Target, the hydrogenase maturation peptidase HycI from a Candidatus Bathyarchaeota archaeon: MNWEDGDLRSALRSWLRGAERVVVAGIGSPLRRDDYIGVKIVKDLENLRALPRDRILLIECGTVPENFTKTIGNFKPTHILLIDAALLNLPPGSTRLIKPDEIGGIAVSTHTLPLNILCRYLTEVTNAKIALLGVQPKDISLGEGMSEELTKTAARLERLIMDILSML

Starting nanobody (VHH): EVQLVESGGGLVQAGGSLRLSCAASGSTYPRVYKRWYRQAPGKQRELVASILLDTNTYYVDSVKGRFTISRDNAENTLYLQMNSLKPEDTAVYYCWDIVLEGGERDYWGQGTQVTVSS

This is the structural model for those sequences.
Amino acid sequence: MNWEDGDLRSALRSWLRGAERVVVAGIGSPLRRDDYIGVKIVKDLENLRALPRDRILLIECGTVPENFTKTIGNFKPTHILLIDAALLNLPPGSTRLIKPDEIGGIAVSTHTLPLNILCRYLTEVTNAKIALLGVQPKDISLGEGMSEELTKTAARLERLIMDILSML
Amino acid sequence: EVQLVESGGGLVQAGGSLRLSCAASGSTYPRVYKRWYRQAPGKQRELVASILLDTNTYYVDSVKGRFTISRDNAENTLYLQMNSLKPEDTAVYYCWDIVLEGGERDYWGQGTQVTVSS
Repeated sequence: MNWEDGDLRSALRSWLRGAERVVVAGIGSPLRRDDYIGVKIVKDLENLRALPRDRILLIECGTVPENFTKTIGNFKPTHILLIDAALLNLPPGSTRLIKPDEIGGIAVSTHTLPLNILCRYLTEVTNAKIALLGVQPKDISLGEGMSEELTKTAARLERLIMDILSML
Repeated sequence: EVQLVESGGGLVQAGGSLRLSCAASGSTYPRVYKRWYRQAPGKQRELVASILLDTNTYYVDSVKGRFTISRDNAENTLYLQMNSLKPEDTAVYYCWDIVLEGGERDYWGQGTQVTVSS
């Protein structure tokens, strides 16, 4: 879905149509600045304790999402939302919902396993719909702490995700 | 260039066992995602099992509990242990590998025949 023609909220609602069981998996490193954003969002959602846990599984994957494929499969999701920093060639904080067949041309994870391969595997294990919520970072150098831009983006995305997923 | 060669097929009675091997040669690029497929006469090729890295395994329902996929990185070989074989497991079995070097490219073996007699 190309949202230069639409809005992120509308894209997420459309992708989640028919959702019954949703995994939200945060990918990233707390040691690489804005690369932390996926984990930060999921951690904050866990701490708010406002989402229905019988239908929504939140996972902090860190840099090894491939270690959670069994946990994800056992949950039997209808949808899997991956959250990660992505190099979109857009201003910092820009966010896109990226389907698996679009990942190779838009964003590439810096982790040990290419994200498109992980998505192929998860699809065959779960038969779930999978999407990447990719966020353009400002700074992914070694170090702790996200940029102000991505801290604000994380807060905005947390509210958006909460609003949409609480309506399941 | 990656070359895949299957072996270990043959004729076996129902209830028996076979172990298929797939030797890979060529590229030194890590091959992290591997599959076994099979094709019965007159049917489309279907997935049987897959392995991601060393420990993430998946099996289609019809073989779950009977088949085991594994790999030996030192010998660069993929295995499929097939136990409690049934006539409906009769097919040509193919190994599949994906190489990410310079873009995604799938590689297929030539196949090995498995025939399970009643």

The site is a mostly helical surface comprising the target's E66, T69 and the stretch from T112 to V125. It offers hydrophobic side chains (L113, P114, I117, Y121, V125) alongside charged ones (E66, R120, E124), and all three nanobody CDRs make contact. Residues are numbered sequentially along each chain, not by an antibody scheme.

All structures and outcomes here are computed predictions, not measurements. Each mutant is built on and compared with the baseline, the best design so far.

## Mutant 1: L100E

L100E gives a predicted loss. In CDR3, L100 packs against the target's P114 and I117, whereas the mutant has no reliable pose. A carboxylate is probably a poor partner for these nonpolar side chains.

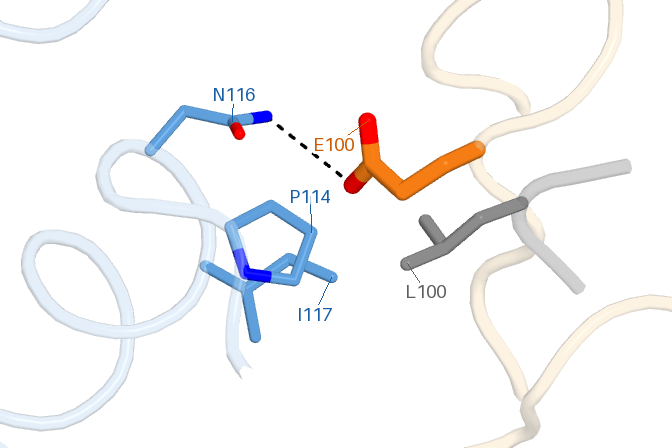
L100E near target P114, N116 and I117, with the old side chain gray, the new one orange and target residues blue. Throughout, dashed lines are the polar contacts of just the one model drawn; the text goes by what most predictions agree on, which may be fewer bonds.

## Mutant 2: Y33L+L53P+Y58F

Y33L+L53P+Y58F is strongly disfavored by the calculation, and its placement becomes uncertain. In the baseline, Y33 of CDR1 lies against the target's I117 and Y121 and hydrogen-bonds to E124. In CDR2, L53 rests on target E66, and Y58 on Y121, E124 and V125. Leucine cannot make that hydrogen bond and proline restricts the backbone, but neither can be singled out.

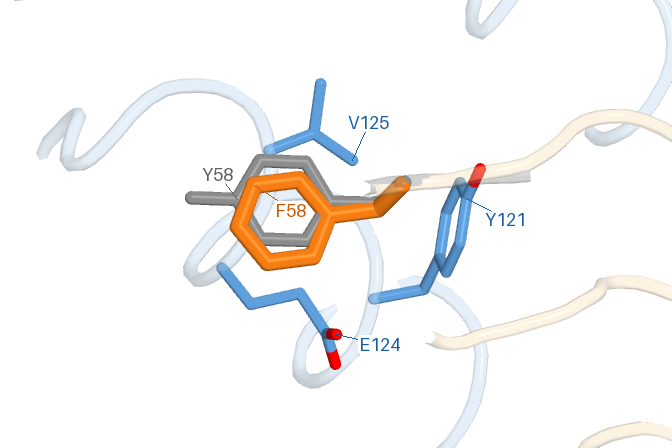
Y58F, overlaid on the earlier pose, beside target Y121, E124 and V125.

## Mutant 3: D106E

D106E is expected to be a stronger binder. The CDR3 aspartate only grazes the target's R120, while glutamate forms a salt bridge with it. The extra methylene apparently brings the same charge within reach. This mutant becomes the baseline.

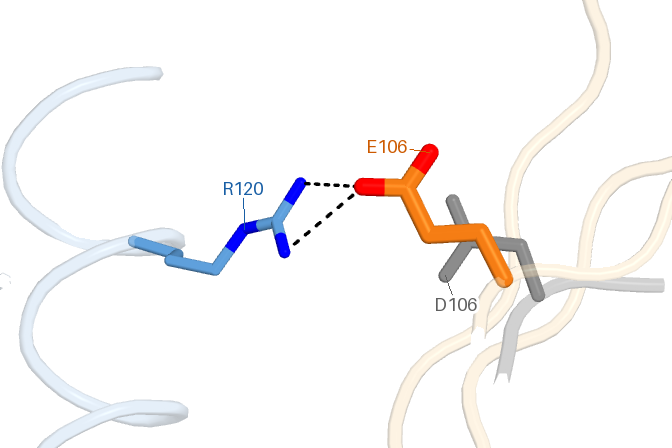
D106E beside target R120.

## Mutant 4: N56T

N56T brings a large predicted loss, with no dependable binding geometry. N56 in CDR2 hydrogen-bonds to the target's T69 and leans on Y121. Threonine is also polar, but it is shorter and β-branched, so it may not reach the same partners.

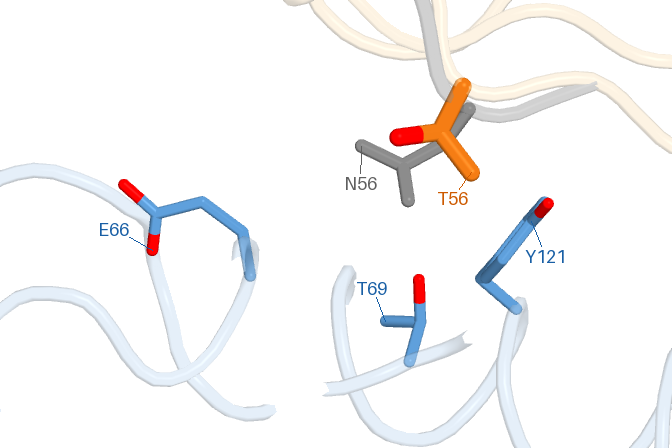
N56T, overlaid on the earlier pose, with target E66, T69 and Y121.

## Mutant 5: E106Y

The calculation strongly disfavors E106Y and cannot place it with confidence. Tyrosine gives up the charge that pairs with the target's R120, and its bulky ring may also fit poorly.

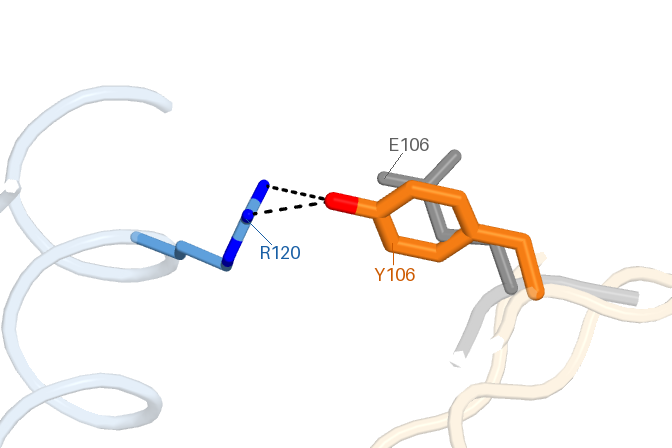
E106Y beside target R120.

## Mutant 6: V32I+S50G+L53A

V32I+S50G+L53A is expected to be a much weaker binder, and its pose is unresolved. Beforehand, V32 of CDR1 packs on the target's L113, S50 of CDR2 hydrogen-bonds to E124, and L53 meets E66. The mutations add bulk at 32, remove a hydroxyl at 50 and shorten 53; any of these could contribute.

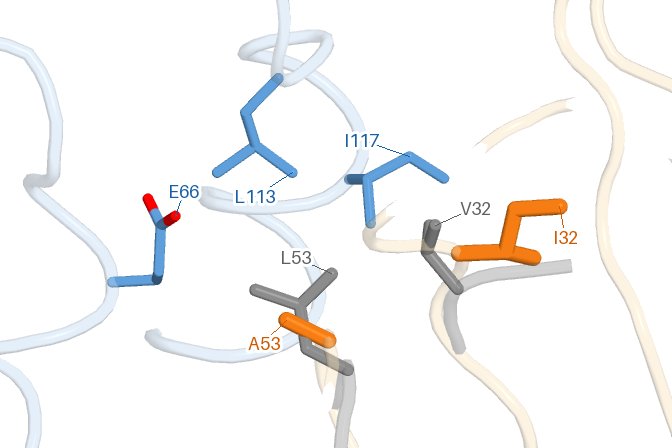
L53A and V32I with target E66, L113 and I117.

## Mutant 7: E106S

E106S is disfavored by the calculation. The salt bridge to the target's R120 disappears, and serine makes no lasting contact in its place. It is probably too short, as well as uncharged.

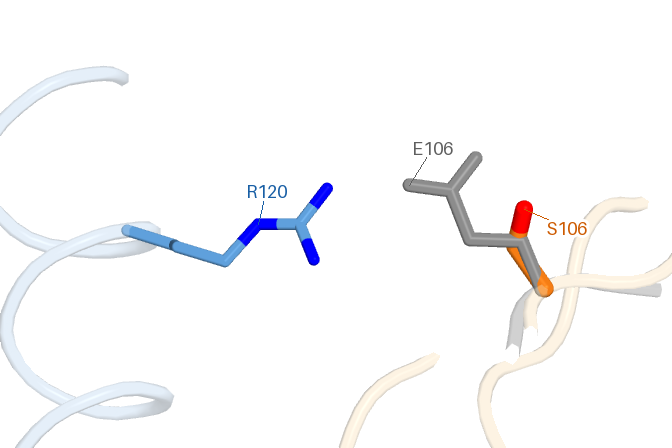
E106S beside target R120.

## Mutant 8: Y33D+W96Y+E106M

For Y33D+W96Y+E106M, the predicted loss is large and no trustworthy pose emerges. Y33D replaces a packing ring with an acid near the target's acidic E124. W96Y shrinks a CDR3 residue that brushes target R120, and E106M removes the charge paired with that arginine. Their separate costs cannot be read from this mutant.

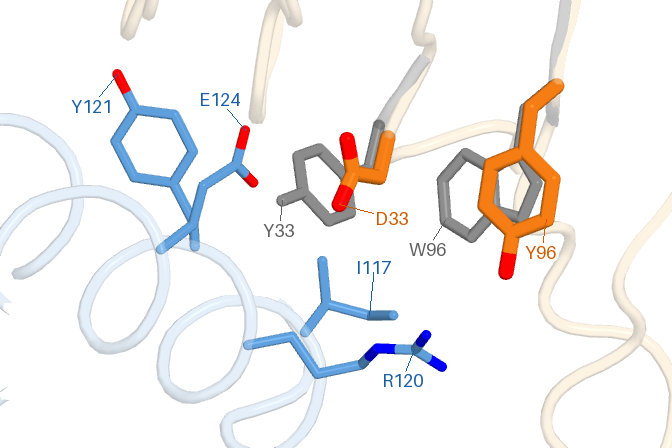
Y33D and W96Y, overlaid on the earlier pose, with target I117, R120, Y121 and E124.

## Mutant 9: T57Y

T57Y is expected to bind much more weakly, and its docking is uncertain. T57 in CDR2 hydrogen-bonds to the target's Y121 through its backbone, which tyrosine could also do, so the contacts do not explain the result. The ring may disturb the local conformation.

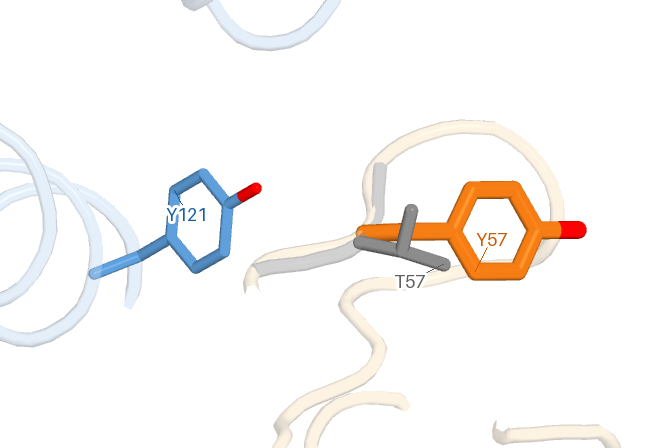
T57Y beside target Y121.

## Mutant 10: W96Y

On its own, W96Y produces a large predicted loss and leaves no reliable pose. The tryptophan's faint contact with the target's R120 hardly accounts for this; it may instead support neighboring binder side chains. The mutation could have been enough to cause the loss in mutant 8.

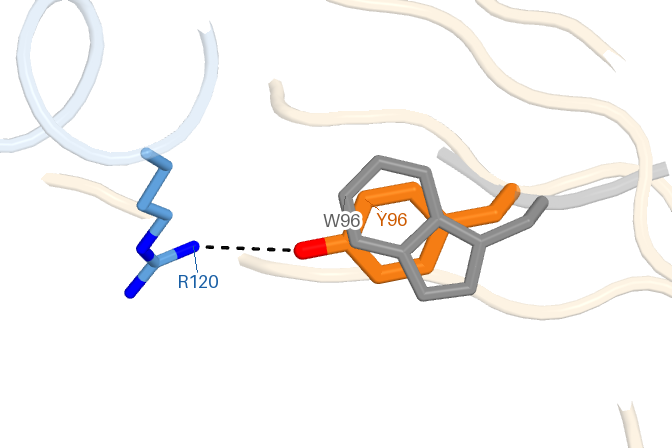
W96Y beside target R120.

## Mutant 11: T57I

T57I is disfavored by the calculation, although the backbone hydrogen bond to the target's Y121 survives. The contacts again offer no explanation. Isoleucine keeps threonine's β-branch and costs less than tyrosine, suggesting a preference for a compact side chain.

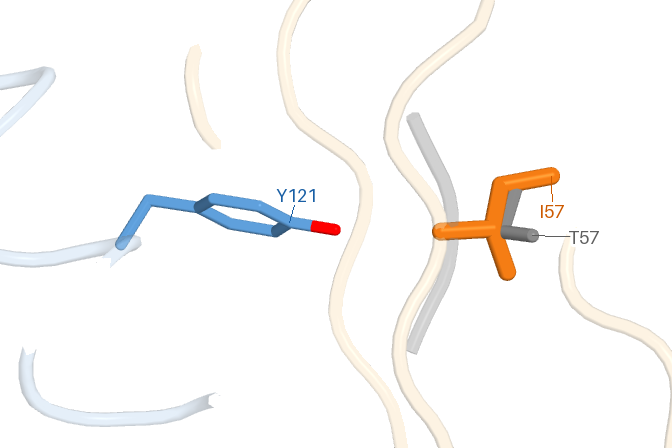
T57I beside target Y121.

## Mutant 12: R35W+L53Y+I98W

R35W+L53Y+I98W shows a large predicted loss, with no settled orientation. R35 in CDR1 forms a salt bridge with the target's E124, despite lying near the like-charged R120. L53 packs on target E66, and I98 of CDR3 on I117. Crowding by the new rings and removal of the salt bridge are both plausible causes.

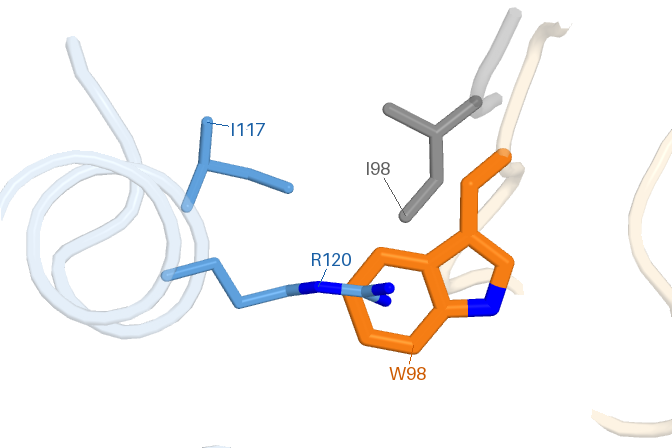
I98W, overlaid on the earlier pose, with target I117 and R120.

## Mutant 13: L52W

L52W is expected to be a far weaker binder and cannot be docked reliably. L52 in CDR2 sits against the target's L113 and Y121. Tryptophan is hydrophobic too, but its rigid indole is probably too large for the space.

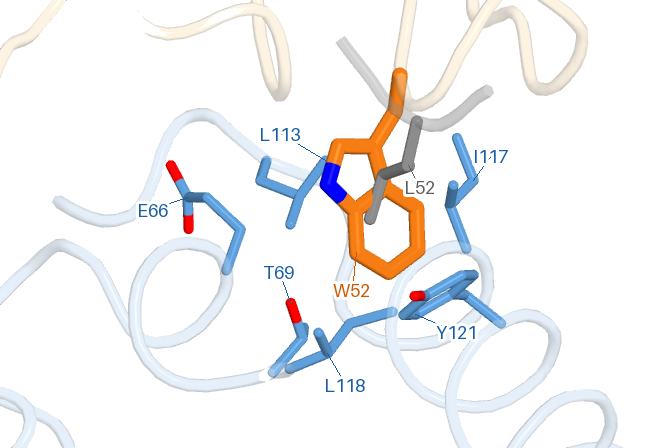
L52W among target E66, T69, L113, I117, L118 and Y121.

## Mutant 14: E106Q

E106Q results in a predicted loss. Glutamine makes only glancing contact with the target's R120, and the binder's V32 loses its packing on L113. Since glutamine nearly matches glutamate in shape, while aspartate matches it in charge, the position seems to need both length and charge.

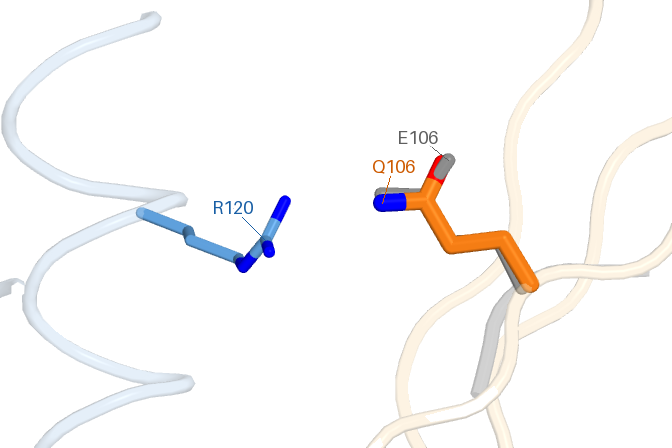
E106Q beside target R120.

## Mutant 15: Y58H

The calculation favors Y58H. In the baseline, tyrosine packs on the target's E124 and V125. Histidine keeps those contacts, packs on Y121 as well, and hydrogen-bonds to E124, probably because its smaller ring carries a well-placed donor. Elsewhere, the binder's E104 gains a hydrogen bond to target N116. Y58H joins D106E in the baseline.

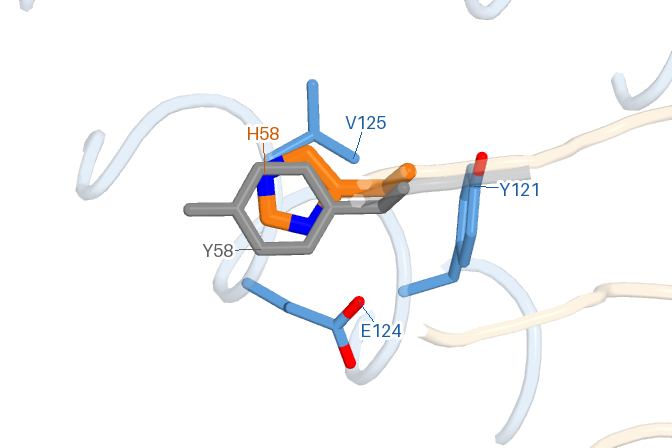
Y58H with target Y121, E124 and V125.

## Mutant 16: L53G

L53G leads to a large predicted loss. Without a side chain, position 53 no longer holds contact with the target's E66. Lost packing and a more flexible CDR2 may both contribute.

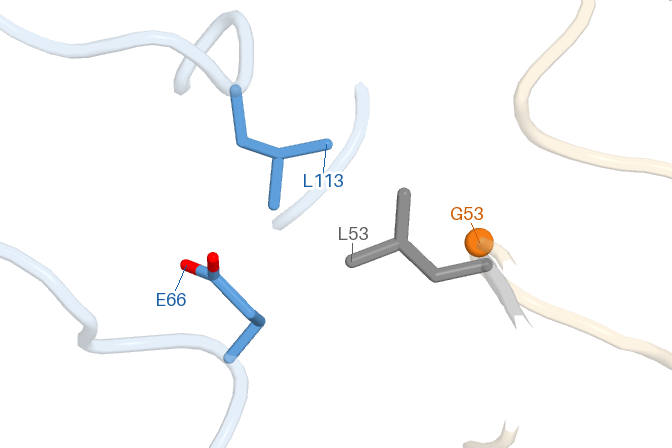
L53G near target E66 and L113.

## Mutant 17: P30I+K34Q+E104Q

P30I+K34Q+E104Q yields a predicted gain. CDR1 positions 30 and 34 make no steady target contact before or after. In CDR3, Q104 keeps the hydrogen bond to the target's N116 and trades the salt bridge with R120 for packing on I117. The binder's V32 now also packs on I117 and W96 on R120, while L100 leaves I117. This repacking may offset the lost salt bridge, but no single mutation can be credited. All three enter the baseline.

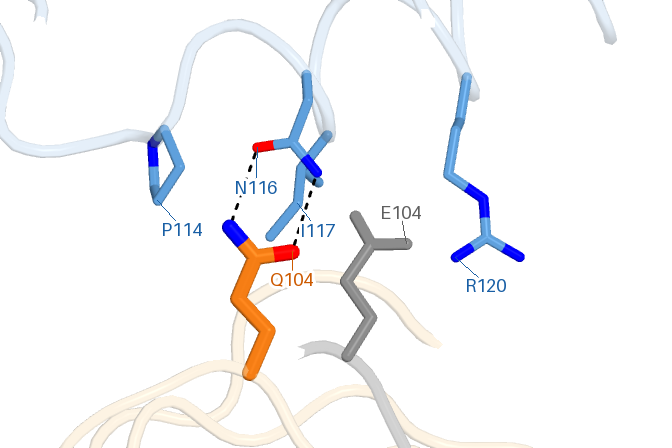
E104Q with target P114, N116, I117 and R120.

## Mutant 18: L53H

L53H is expected to be a weaker binder. Leucine packs on the target's E66, whereas histidine merely brushes E66 and L113, and the binder's V32 loses its packing on L113. Together with L53G, this suggests that leucine's aliphatic shape matters, even beside an acidic residue.

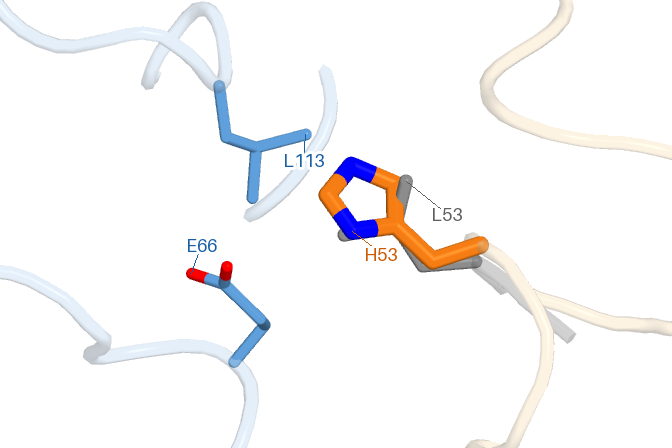
L53H near target E66 and L113.

## What the target wants

The best design is mutant 17, which carries P30I+K34Q+Y58H+E104Q+D106E relative to the start. Its interface is modelled with confidence, and it is expected to be a much stronger binder than the starting nanobody.

Final sequence: EVQLVESGGGLVQAGGSLRLSCAASGSTYIRVYQRWYRQAPGKQRELVASILLDTNTHYVDSVKGRFTISRDNAENTLYLQMNSLKPEDTAVYYCWDIVLEGGQREYWGQGTQVTVSS

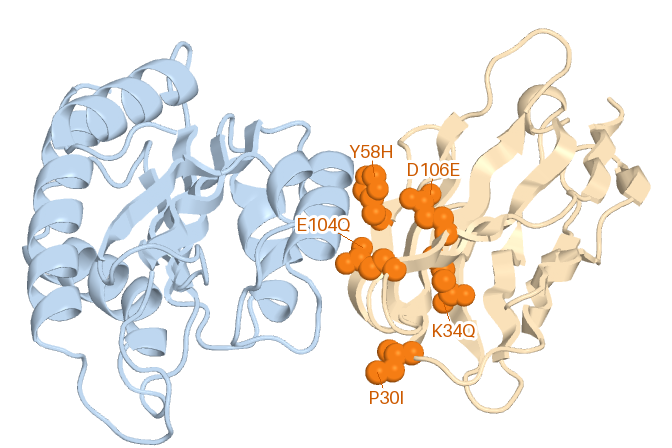
The final complex, with the target pale blue, the binder pale orange and side chains that differ from the start as orange spheres.

The predictions favor nonpolar packing over the target's L113, P114, I117 and Y121, supplied by the binder's V32, Y33, L52 and L100. They also favor leucine at binder position 53 against target E66, asparagine at 56 reaching T69, and threonine at 57, whose backbone bonds to Y121.

The target's E124 is met by the binder's R35 and by hydrogen bonds from Y33, S50 and H58, with histidine preferred over tyrosine at 58. Target R120 is best served by glutamate at binder position 106, with W96 packed against the arginine. At 104, a neutral amide bonded to target N116 is compatible with the best design, though it is tested only in combination.

The calculations argue against an acid at binder position 100, a shorter or neutral residue at 106, larger side chains at 52 or 57, and glycine or histidine at 53. Even conservative-looking changes such as N56T and W96Y carry large predicted costs.